Antibody mutations at the interface with a PIN domain-containing protein

The target was a PIN domain-containing protein from Cyanobacteriota.

Target sequence: MKLLLDTHIWLWYLLGDQRLSSQITTAIADPNTELWLSPISIWETLILAEKRRISLHPDPITWVNLALKTLKTHEAVMNYAIAILNRHISLPHQDPSDRFIVATAIYYGLTLATVDANITSNSAIQTVS

Starting antibody Fv: VH: QVQLQESGPGLVKPSETLSLTCTVSGFDISRYTIHWVRQAPGKGLEWLGVIDYSGDPYYNTPFTSRLTISVDTSKNQFSLKLSSVTAADTAVYYCARMSALVLDHWGQGTLVTVSS VL: EIVLTQSPDFQSVTPKEKVTITCRASQSVSINLHWYQQKPDQSPKLLIKHASTLQSGIPSRFSGSGSGTDFTLTINSLEAEDAATYYCQQSYSFSLTFGQGTKLEIK

Predicted structure:
């Protein structure tokens, strides 16, 4: 399985947050799962830390670099096609970052790990929740 | 089949450098990190550090001045060097693969004795 | 540094009995705590990952529980081959630490 982690799924797994379902936890821990992460998730994480919505030790930059080393992912590189696709996805009232992550999953043919009901209810998007 | 194998000299003199190699096979080394863990005779497990395929290590704090961990990606080999060794560095040394935050595969270990 | 303290250090046990081993963390590690078994002259073997998830191929008599700072490894109906040393290990900080170990021997 080629699995794109949304920002909260990635954070919850690394921080051991129990909101993460057993299905997603098992999928991430499976050595046969190919994990993917968008640069948008790194940007979003740093913004959350800057706004003090999360606390990352010893500091957000060091934490992100260690997290990327520790949980290996394929980088889902941003491109013009993803940016264009972002505007054509039928999703109600989604943050720009969430729309980019969904567009990324569609562009690369990835399954998206997410708990967002607006995304999981959309049959055009392959999801795990 | 995932395999890790440590190798190196079994005896090292005090004040010299301990040097070990971990040869790995059966997995893509770009997808995992390799950790070094040691165990003094009759004692518990001590984490030494980690490296990924890019060659960027992260060390346990007590070892930062003496420890070098490196990788040769062309040979699927990870190396550990510990300088200025004493009898306290006598241990079985393991390399282990981390997958999704857990050390799921371990080498057989190699005993290194520090003795004059 | 996150210190993990196991209890007991040593236990002599009778086959078929229930065995409980505890691990206490000096600060919260959420569920990022794992259990290993090490038999004499062998490398450690992963038993339980993320506090409570049984590793593939491990007998169901092993179970784990806990979160935050207090964790328990349970062996329901101990078998003779379960005589080993057991270690907890945290991965919440990227500087990994292990508990001091709990040695189980068969009476």
């Amino acid at each position: 399985m080629k699995l794109l982690l949304d920002t909260h799924i990635w954070l919850w797994y690394l921080l051991g947050d129990q909101r993460l379902s057993s299905q997603i936890t098992t999928a991430i821990a499976d050595p046969n799962t190919e994990l993917w992460l968008s640069p948008i998730s790194i940007w979003e994480t740093l913004i959350l830390a800057e706004k003090r919505r999360i606390s990352l030790h010893p500091d957000p930059i060091t934490w992100v670099n260690l997290a990327l080393k520790t949980l290996k992912t394929h980088e889902a590189v941003m491109n013009y096609a993803i940016a264009i696709l972002n505007r054509h996805i039928s999703l109600p009232h989604q943050d720009p970052s969430d729309r980019f992550i969904v567009a990324t999953a569609i562009y690369y043919g990835l399954t998206l790990a997410t708990v967002d009901a607006n995304i999981t209810s959309n049959s055009a998007i392959q999801t795990v929740s | 089949q995932v395999q890790l194998q440590e190798s190196g000299p079994g005896l090292v003199k005090p004040s010299e450098t301990l040097s070990l190699t971990c040869t790995v096979s059966g997995f893509d080394i770009s997808r995992y990190t390799i950790h070094w863990v040691r165990q003094a005779p009759g004692k518990g497990l001590e984490w030494l550090g980690v490296i990924d395929y890019s060659g960027d290590p992260y060390y346990n704090t007590p070892f930062t001045s003496r420890l070098t961990i490196s990788v040769d990606t062309s040979k699927n080999q990870f190396s550990l060097k510990l300088s200025s060794v004493t009898a306290a560095d006598t241990a079985v040394y393991y390399c282990a693969r981390m997958s999704a935050l857990v050390l799921d595969h371990w080498g057989q270990g190699t005993l290194v004795t520090v003795s004059s | 540094e996150i210190v993990l303290t196991q209890s007991p250090d040593f236990q002599s046990v009778t086959p078929k009995e229930k065995v409980t081993i505890t691990c206490r963390a000096s600060q919260s590690v959420s569920i990022n705590l794992h259990w290993y078994q090490q038999k004499p002259d062998q490398s450690p073997k992963l038993l339980i990952k993320h506090a409570s998830t049984l590793q593939s191929g491990i007998p169901s008599r092993f179970s784990g529980s806990g979160s935050g700072t207090d964790f328990t490894l349970t062996i329901n109906s101990l078998e003779a081959e379960d005589a080993a040393t057991y270690y907890c290990q945290q991965s919440y900080s990227f500087s990994l630490t292990f508990g001091q170990g709990t040695k189980l021997e068969i009476k």

All structures and outcomes here were predicted by computation, and none was measured in an experiment.

Round one made Y58F in CDR-H2 of the heavy chain (HC), with each chain numbered sequentially. HC Tyr58 rested against target Leu66. The modelled interface was essentially unchanged, so the starting design stayed as the parent, the best design so far. Phenylalanine met the same leucine, suggesting that the ring made this contact and the hydroxyl added little.

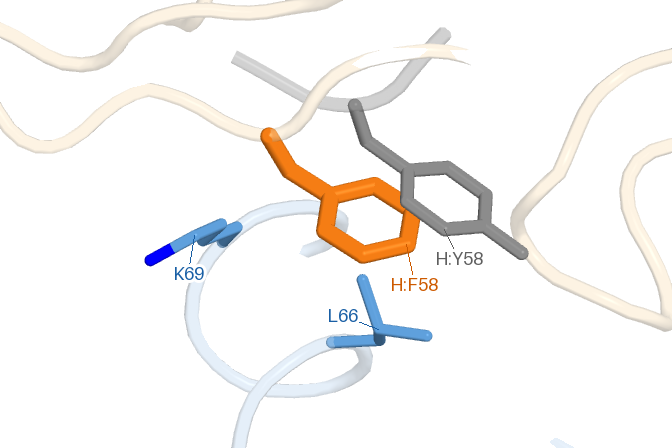
HC Y58F is shown with the old side chain in gray, the new one in orange, and target Leu66 and Lys69 in blue. These views use one predicted model apiece and draw its polar contacts as dashes; the text counts only contacts that most of the models share.

Round two moved to the light chain (LC), with F94Y in CDR-L3. LC Phe94 lay against Trp63, Leu66, Ala67 and Thr70 on a target helix. The modelled interface deteriorated sharply. The variant could not be placed reliably, so its contacts were unknown, but a hydroxyl may have been hard to accommodate in this largely nonpolar patch.

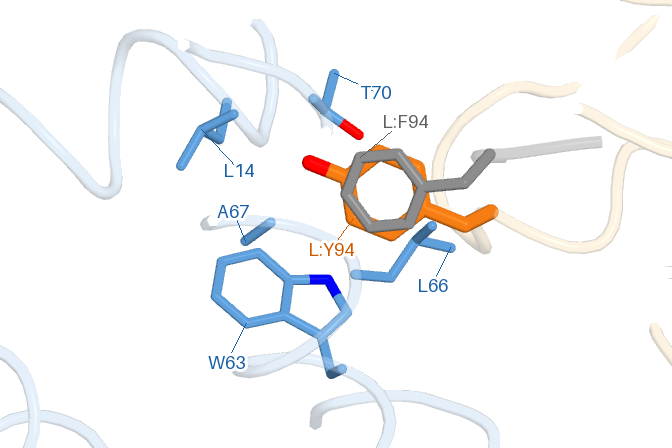
LC F94Y is shown with target Leu14, Trp63, Leu66, Ala67 and Thr70.

Next came LC N32Y, in CDR-L1, where the asparagine formed a hydrogen bond to the backbone of target Leu14. The result was a large deterioration of the modelled interface. No dependable binding arrangement emerged. Plausibly, a bulky ring could not fit where a short amide had approached the target's main chain.

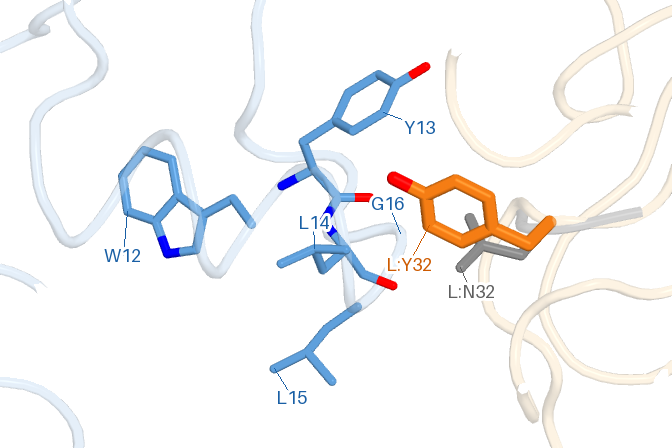
LC N32Y, overlaid on the parent's pose, appears with target Trp12 through Gly16.

Round four tried LC Y92F, at a CDR-L3 tyrosine that leaned on target Leu15. The modelled interface held steady, and the parent was kept. Phenylalanine still covered Leu15, so the nonpolar ring seemed sufficient for that contact.

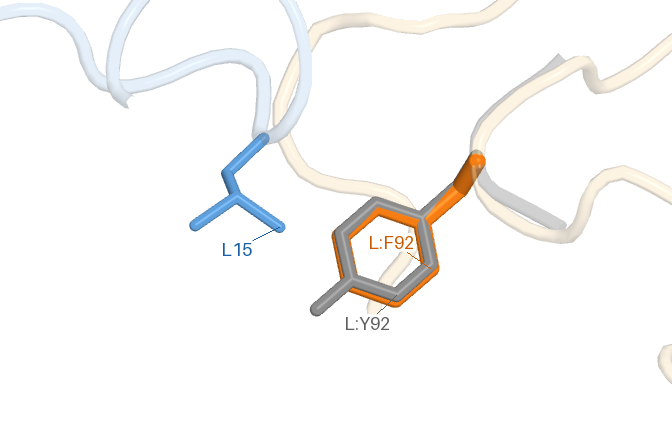
LC Y92F appears beside target Leu15.

In round five, LC I31R replaced a CDR-L1 isoleucine that touched Gly16 and Gln18 in a target loop. This made little difference to the modelled interface and was not carried forward. Arginine retained only the Gln18 contact, its long aliphatic stem perhaps standing in for part of the isoleucine.

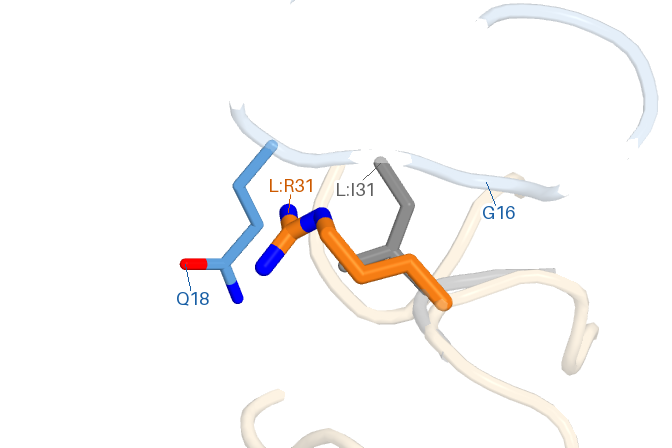
LC I31R is drawn with target Gly16 and Gln18.

Round six brought LC F94V, changing the ring that sat against target Trp63, Leu66, Ala67 and Thr70. The modelled interface deteriorated severely. The antibody's placement became uncertain, and a likely explanation was that valine, although hydrophobic, was too short to fill the ring's space.

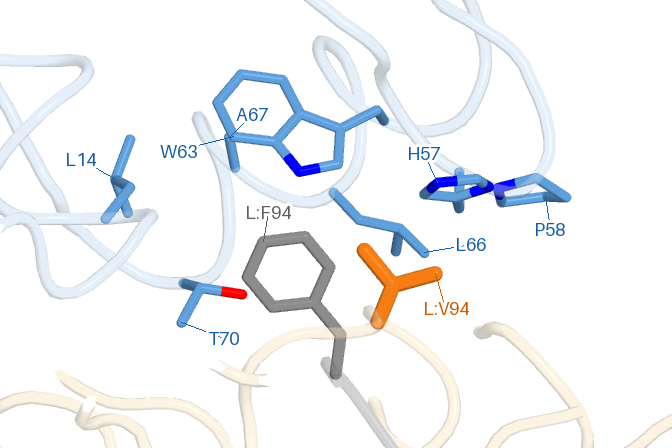
LC F94V is shown with target Leu14, His57, Pro58, Trp63, Leu66, Ala67 and Thr70.

Round seven turned to CDR-H3 with HC A100F. The alanine was in contact with target Ala29. The modelled interface came out about level with the parent, which stayed in place. Phenylalanine still touched only Ala29, while HC Asp52 lost its close packing against target Lys72. The extra hydrophobic bulk apparently found no new partner.

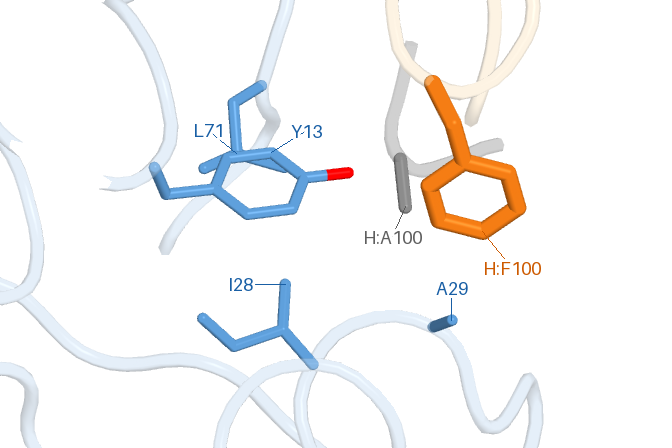
HC A100F appears with target Tyr13, Ile28, Ala29 and Leu71.

Round eight changed the same alanine, next to target Ala29, by HC A100K. The modelled interface improved, and this variant became the parent. HC Lys100 hydrogen-bonded to the backbone of target Ile28, Asp30 and Thr33 and lay along Ile28, Ala29 and Leu35, while its own backbone bonded to target Tyr13. The target passed from helix through loop to strand here, and helix ends often leave carbonyl oxygens free. Lysine probably succeeded by carrying a charged donor to those oxygens, which neither alanine nor phenylalanine could do.

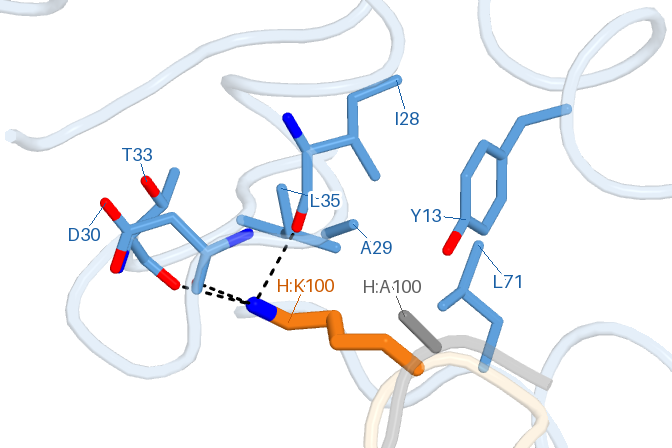
HC A100K is drawn with target Tyr13, Ile28, Ala29, Asp30, Thr33, Leu35 and Leu71.

On that parent, round nine made LC N32V, replacing the amide bonded to the backbone of target Leu14. The modelled interface deteriorated. Valine only grazed target Leu14, Leu15 and Gly16, though LC Ser30 gained a hydrogen bond to the Gly16 backbone. Together with the tyrosine result, this suggested that the position needed both compact size and a well-placed hydrogen-bonding group.

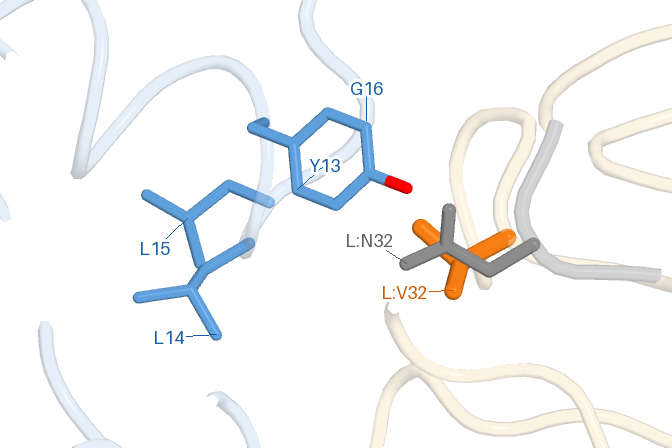
LC N32V is shown beside target Tyr13 through Gly16.

Round ten was LC I31Q, at the isoleucine adjoining target Gly16 and Gln18. A deterioration of the modelled interface followed. Glutamine found no consistent partner on the target. It may have lacked the nonpolar surface that isoleucine, or arginine's longer stem, offered this loop.

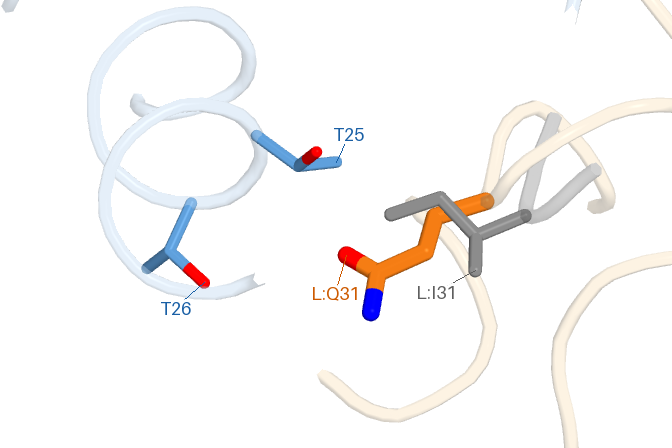
LC I31Q appears with target Thr25 and Thr26, with the parent overlaid on the variant's pose.

In round eleven the mutation was LC F94W. In this parent, the phenylalanine touched target Leu14 as well as Trp63, Leu66, Ala67 and Thr70. With tryptophan, the modelled interface deteriorated. The larger ring kept the helix contacts but not Leu14, and LC Ile31 gained a main-chain hydrogen bond with target Gly16. Being aromatic was apparently not enough, and the shape of the ring probably mattered too.

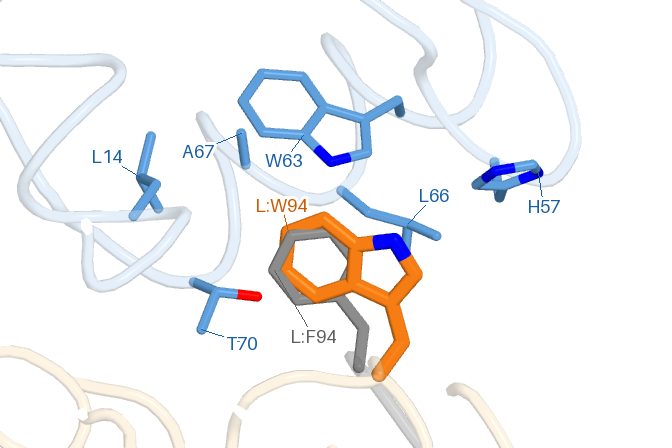
LC F94W is drawn with target Leu14, His57, Trp63, Leu66, Ala67 and Thr70.

Round twelve, LC I31D, put an acid where isoleucine had met target Gly16 and Gln18. The modelled interface deteriorated greatly. Aspartate made no lasting contact with the target. Elsewhere, LC Ser30 gained a bond to the Gly16 backbone, and HC Asp52 lost its packing against target Lys72. A short, strongly hydrated carboxylate was probably an even poorer substitute for nonpolar surface than glutamine.

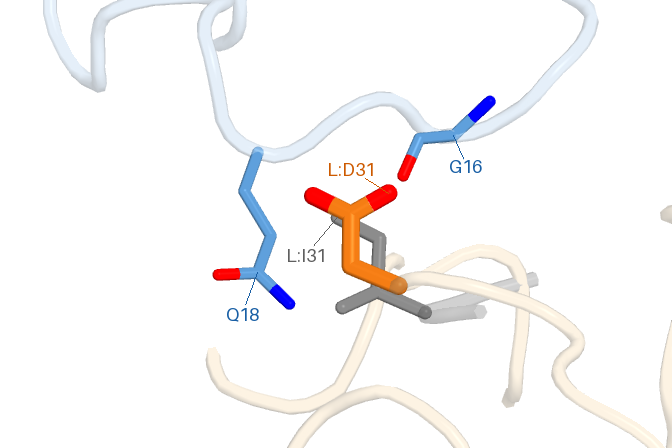
LC I31D is shown with target Gly16 and Gln18.

Round thirteen went one residue back along CDR-L1, to LC S30G. The serine hydrogen-bonded to the backbone of target Leu15 and sat against Gly16. The modelled interface improved substantially, and the mutation joined HC A100K in the new parent. Glycine itself merely brushed Leu15 and Gly16, but its neighbors engaged differently. LC Ile31 gave up target Gln18 and formed a backbone-to-backbone hydrogen bond with Gly16, while LC Asn32 added a bond to the backbone of target Tyr13 and a contact with Gly16. Glycine's small size and conformational freedom probably let the loop settle closer, outweighing the loss of serine's own bond.

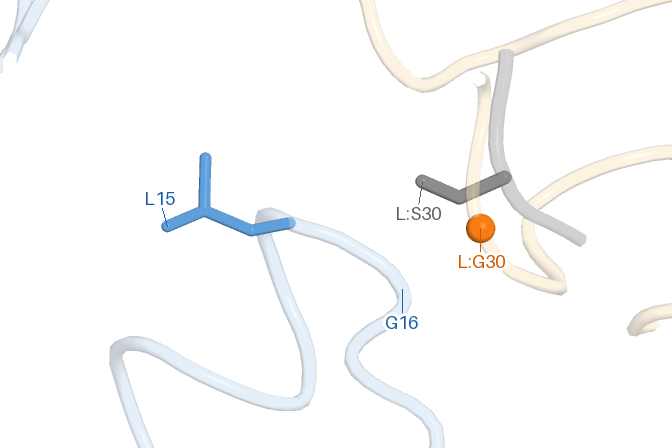
LC S30G appears beside target Leu15 and Gly16.

Round fourteen made LC F94D, at the ring facing target Trp63, Leu66, Ala67 and Thr70. Relative to the new parent, the modelled interface deteriorated. Aspartate touched target Pro58 instead, and contacts around target Lys69 were reshuffled. HC Thr33 gained a bond to its backbone and HC Val50 and Asp56 moved against it, while HC Asp52 lost its packing there and Asp56 its backbone bond. HC Lys100 also lost its bond to target Tyr13. The charge seemed to avoid the nonpolar patch, shifting the antibody's fit.

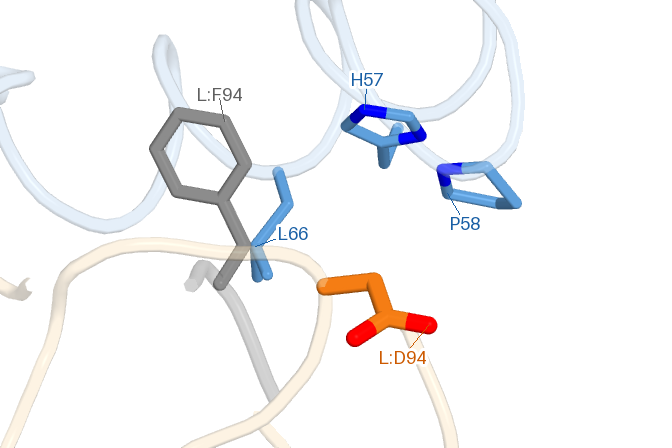
LC F94D is drawn with target His57, Pro58 and Leu66, with the parent overlaid on the variant's pose.

In round fifteen, LC F94M exchanged that same helix-facing ring for a flexible hydrophobic chain. This caused the modelled interface to deteriorate. Methionine reached target Leu66, Ala67 and Thr70 but missed Trp63, suggesting that ring-to-ring contact was part of phenylalanine's advantage.

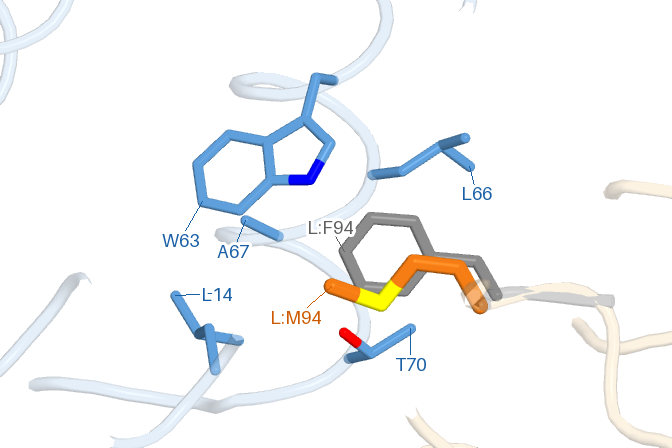
LC F94M is shown with target Leu14, Trp63, Leu66, Ala67 and Thr70.

Round sixteen applied LC I31Q to the parent carrying LC Gly30. Here the isoleucine lay against target Gly16 and shared a main-chain hydrogen bond with it. The modelled interface stayed much the same, and the parent was retained. Glutamine preserved both interactions and also touched target Gln18, although LC Asn32 lost its Gly16 contact. A mutation that had been costly in round ten was now tolerated, perhaps because the backbone bond made the side chain less important.

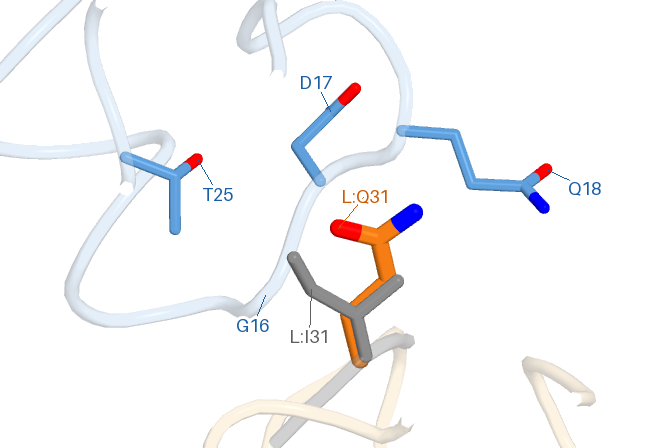
LC I31Q appears with target Gly16, Asp17, Gln18 and Thr25.

Round seventeen made HC Y58W, enlarging the ring that rested on target Leu66. The modelled interface showed no appreciable change, and the mutation was not kept. Tryptophan touched the same leucine, so each aromatic tried here seemed to serve about equally.

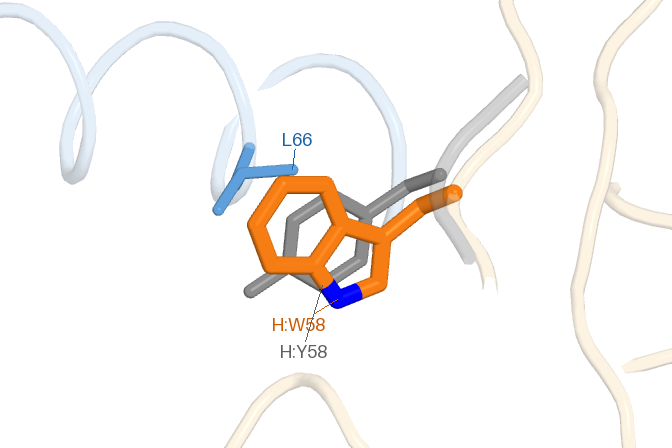
HC Y58W is drawn beside target Leu66.

The best design overall therefore carried HC A100K and LC S30G. Its modelled interface was greatly improved over the start and was predicted with confidence.

Final antibody Fv: VH: QVQLQESGPGLVKPSETLSLTCTVSGFDISRYTIHWVRQAPGKGLEWLGVIDYSGDPYYNTPFTSRLTISVDTSKNQFSLKLSSVTAADTAVYYCARMSKLVLDHWGQGTLVTVSS VL: EIVLTQSPDFQSVTPKEKVTITCRASQSVGINLHWYQQKPDQSPKLLIKHASTLQSGIPSRFSGSGSGTDFTLTINSLEAEDAATYYCQQSYSFSLTFGQGTKLEIK

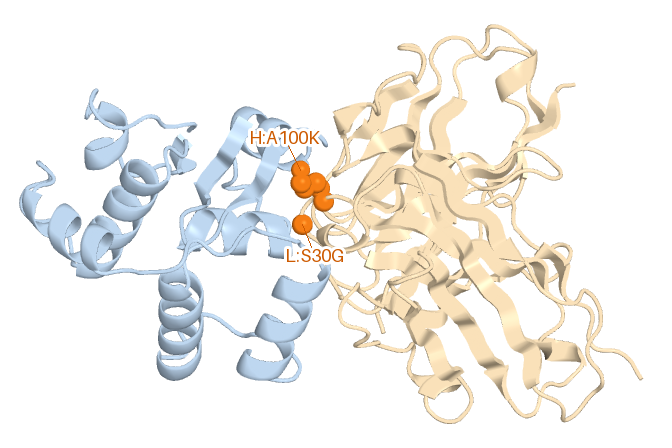
The whole final complex is shown with the target in pale blue, the antibody in pale orange, and the side chains that differ from the start as orange spheres.

So what did this target want from a binder? The predictions favored hydrogen bonds to its exposed backbone. That meant a long, positively charged donor, lysine, at HC position 100, facing target Ile28, Asp30 and Thr33. It also meant a compact asparagine at LC position 32, facing target Tyr13 and Leu14, with glycine at LC position 30 apparently making room. Against the target helix from Trp63 to Thr70, they favored phenylalanine at LC position 94 over every alternative tried.

Aromatic rings suited HC position 58 and LC position 92, each against a target leucine, with no apparent need for a hydroxyl. Other contacts in the final model went untested. HC Asp52 and Asp56 formed salt bridges with target Lys72 and Lys69, respectively, and HC Thr33 also touched Lys69. HC Arg31 met target Thr73 and His74, HC Leu101 met Tyr13 and Leu14, LC His50 met Tyr13 and Thr25, and LC Ser67 met Gln18.

The predictions argued against changing the size or polarity of LC Phe94, against tyrosine or valine in place of LC Asn32, and against aspartate in place of LC Ile31, where glutamine was tolerated only with glycine beside it.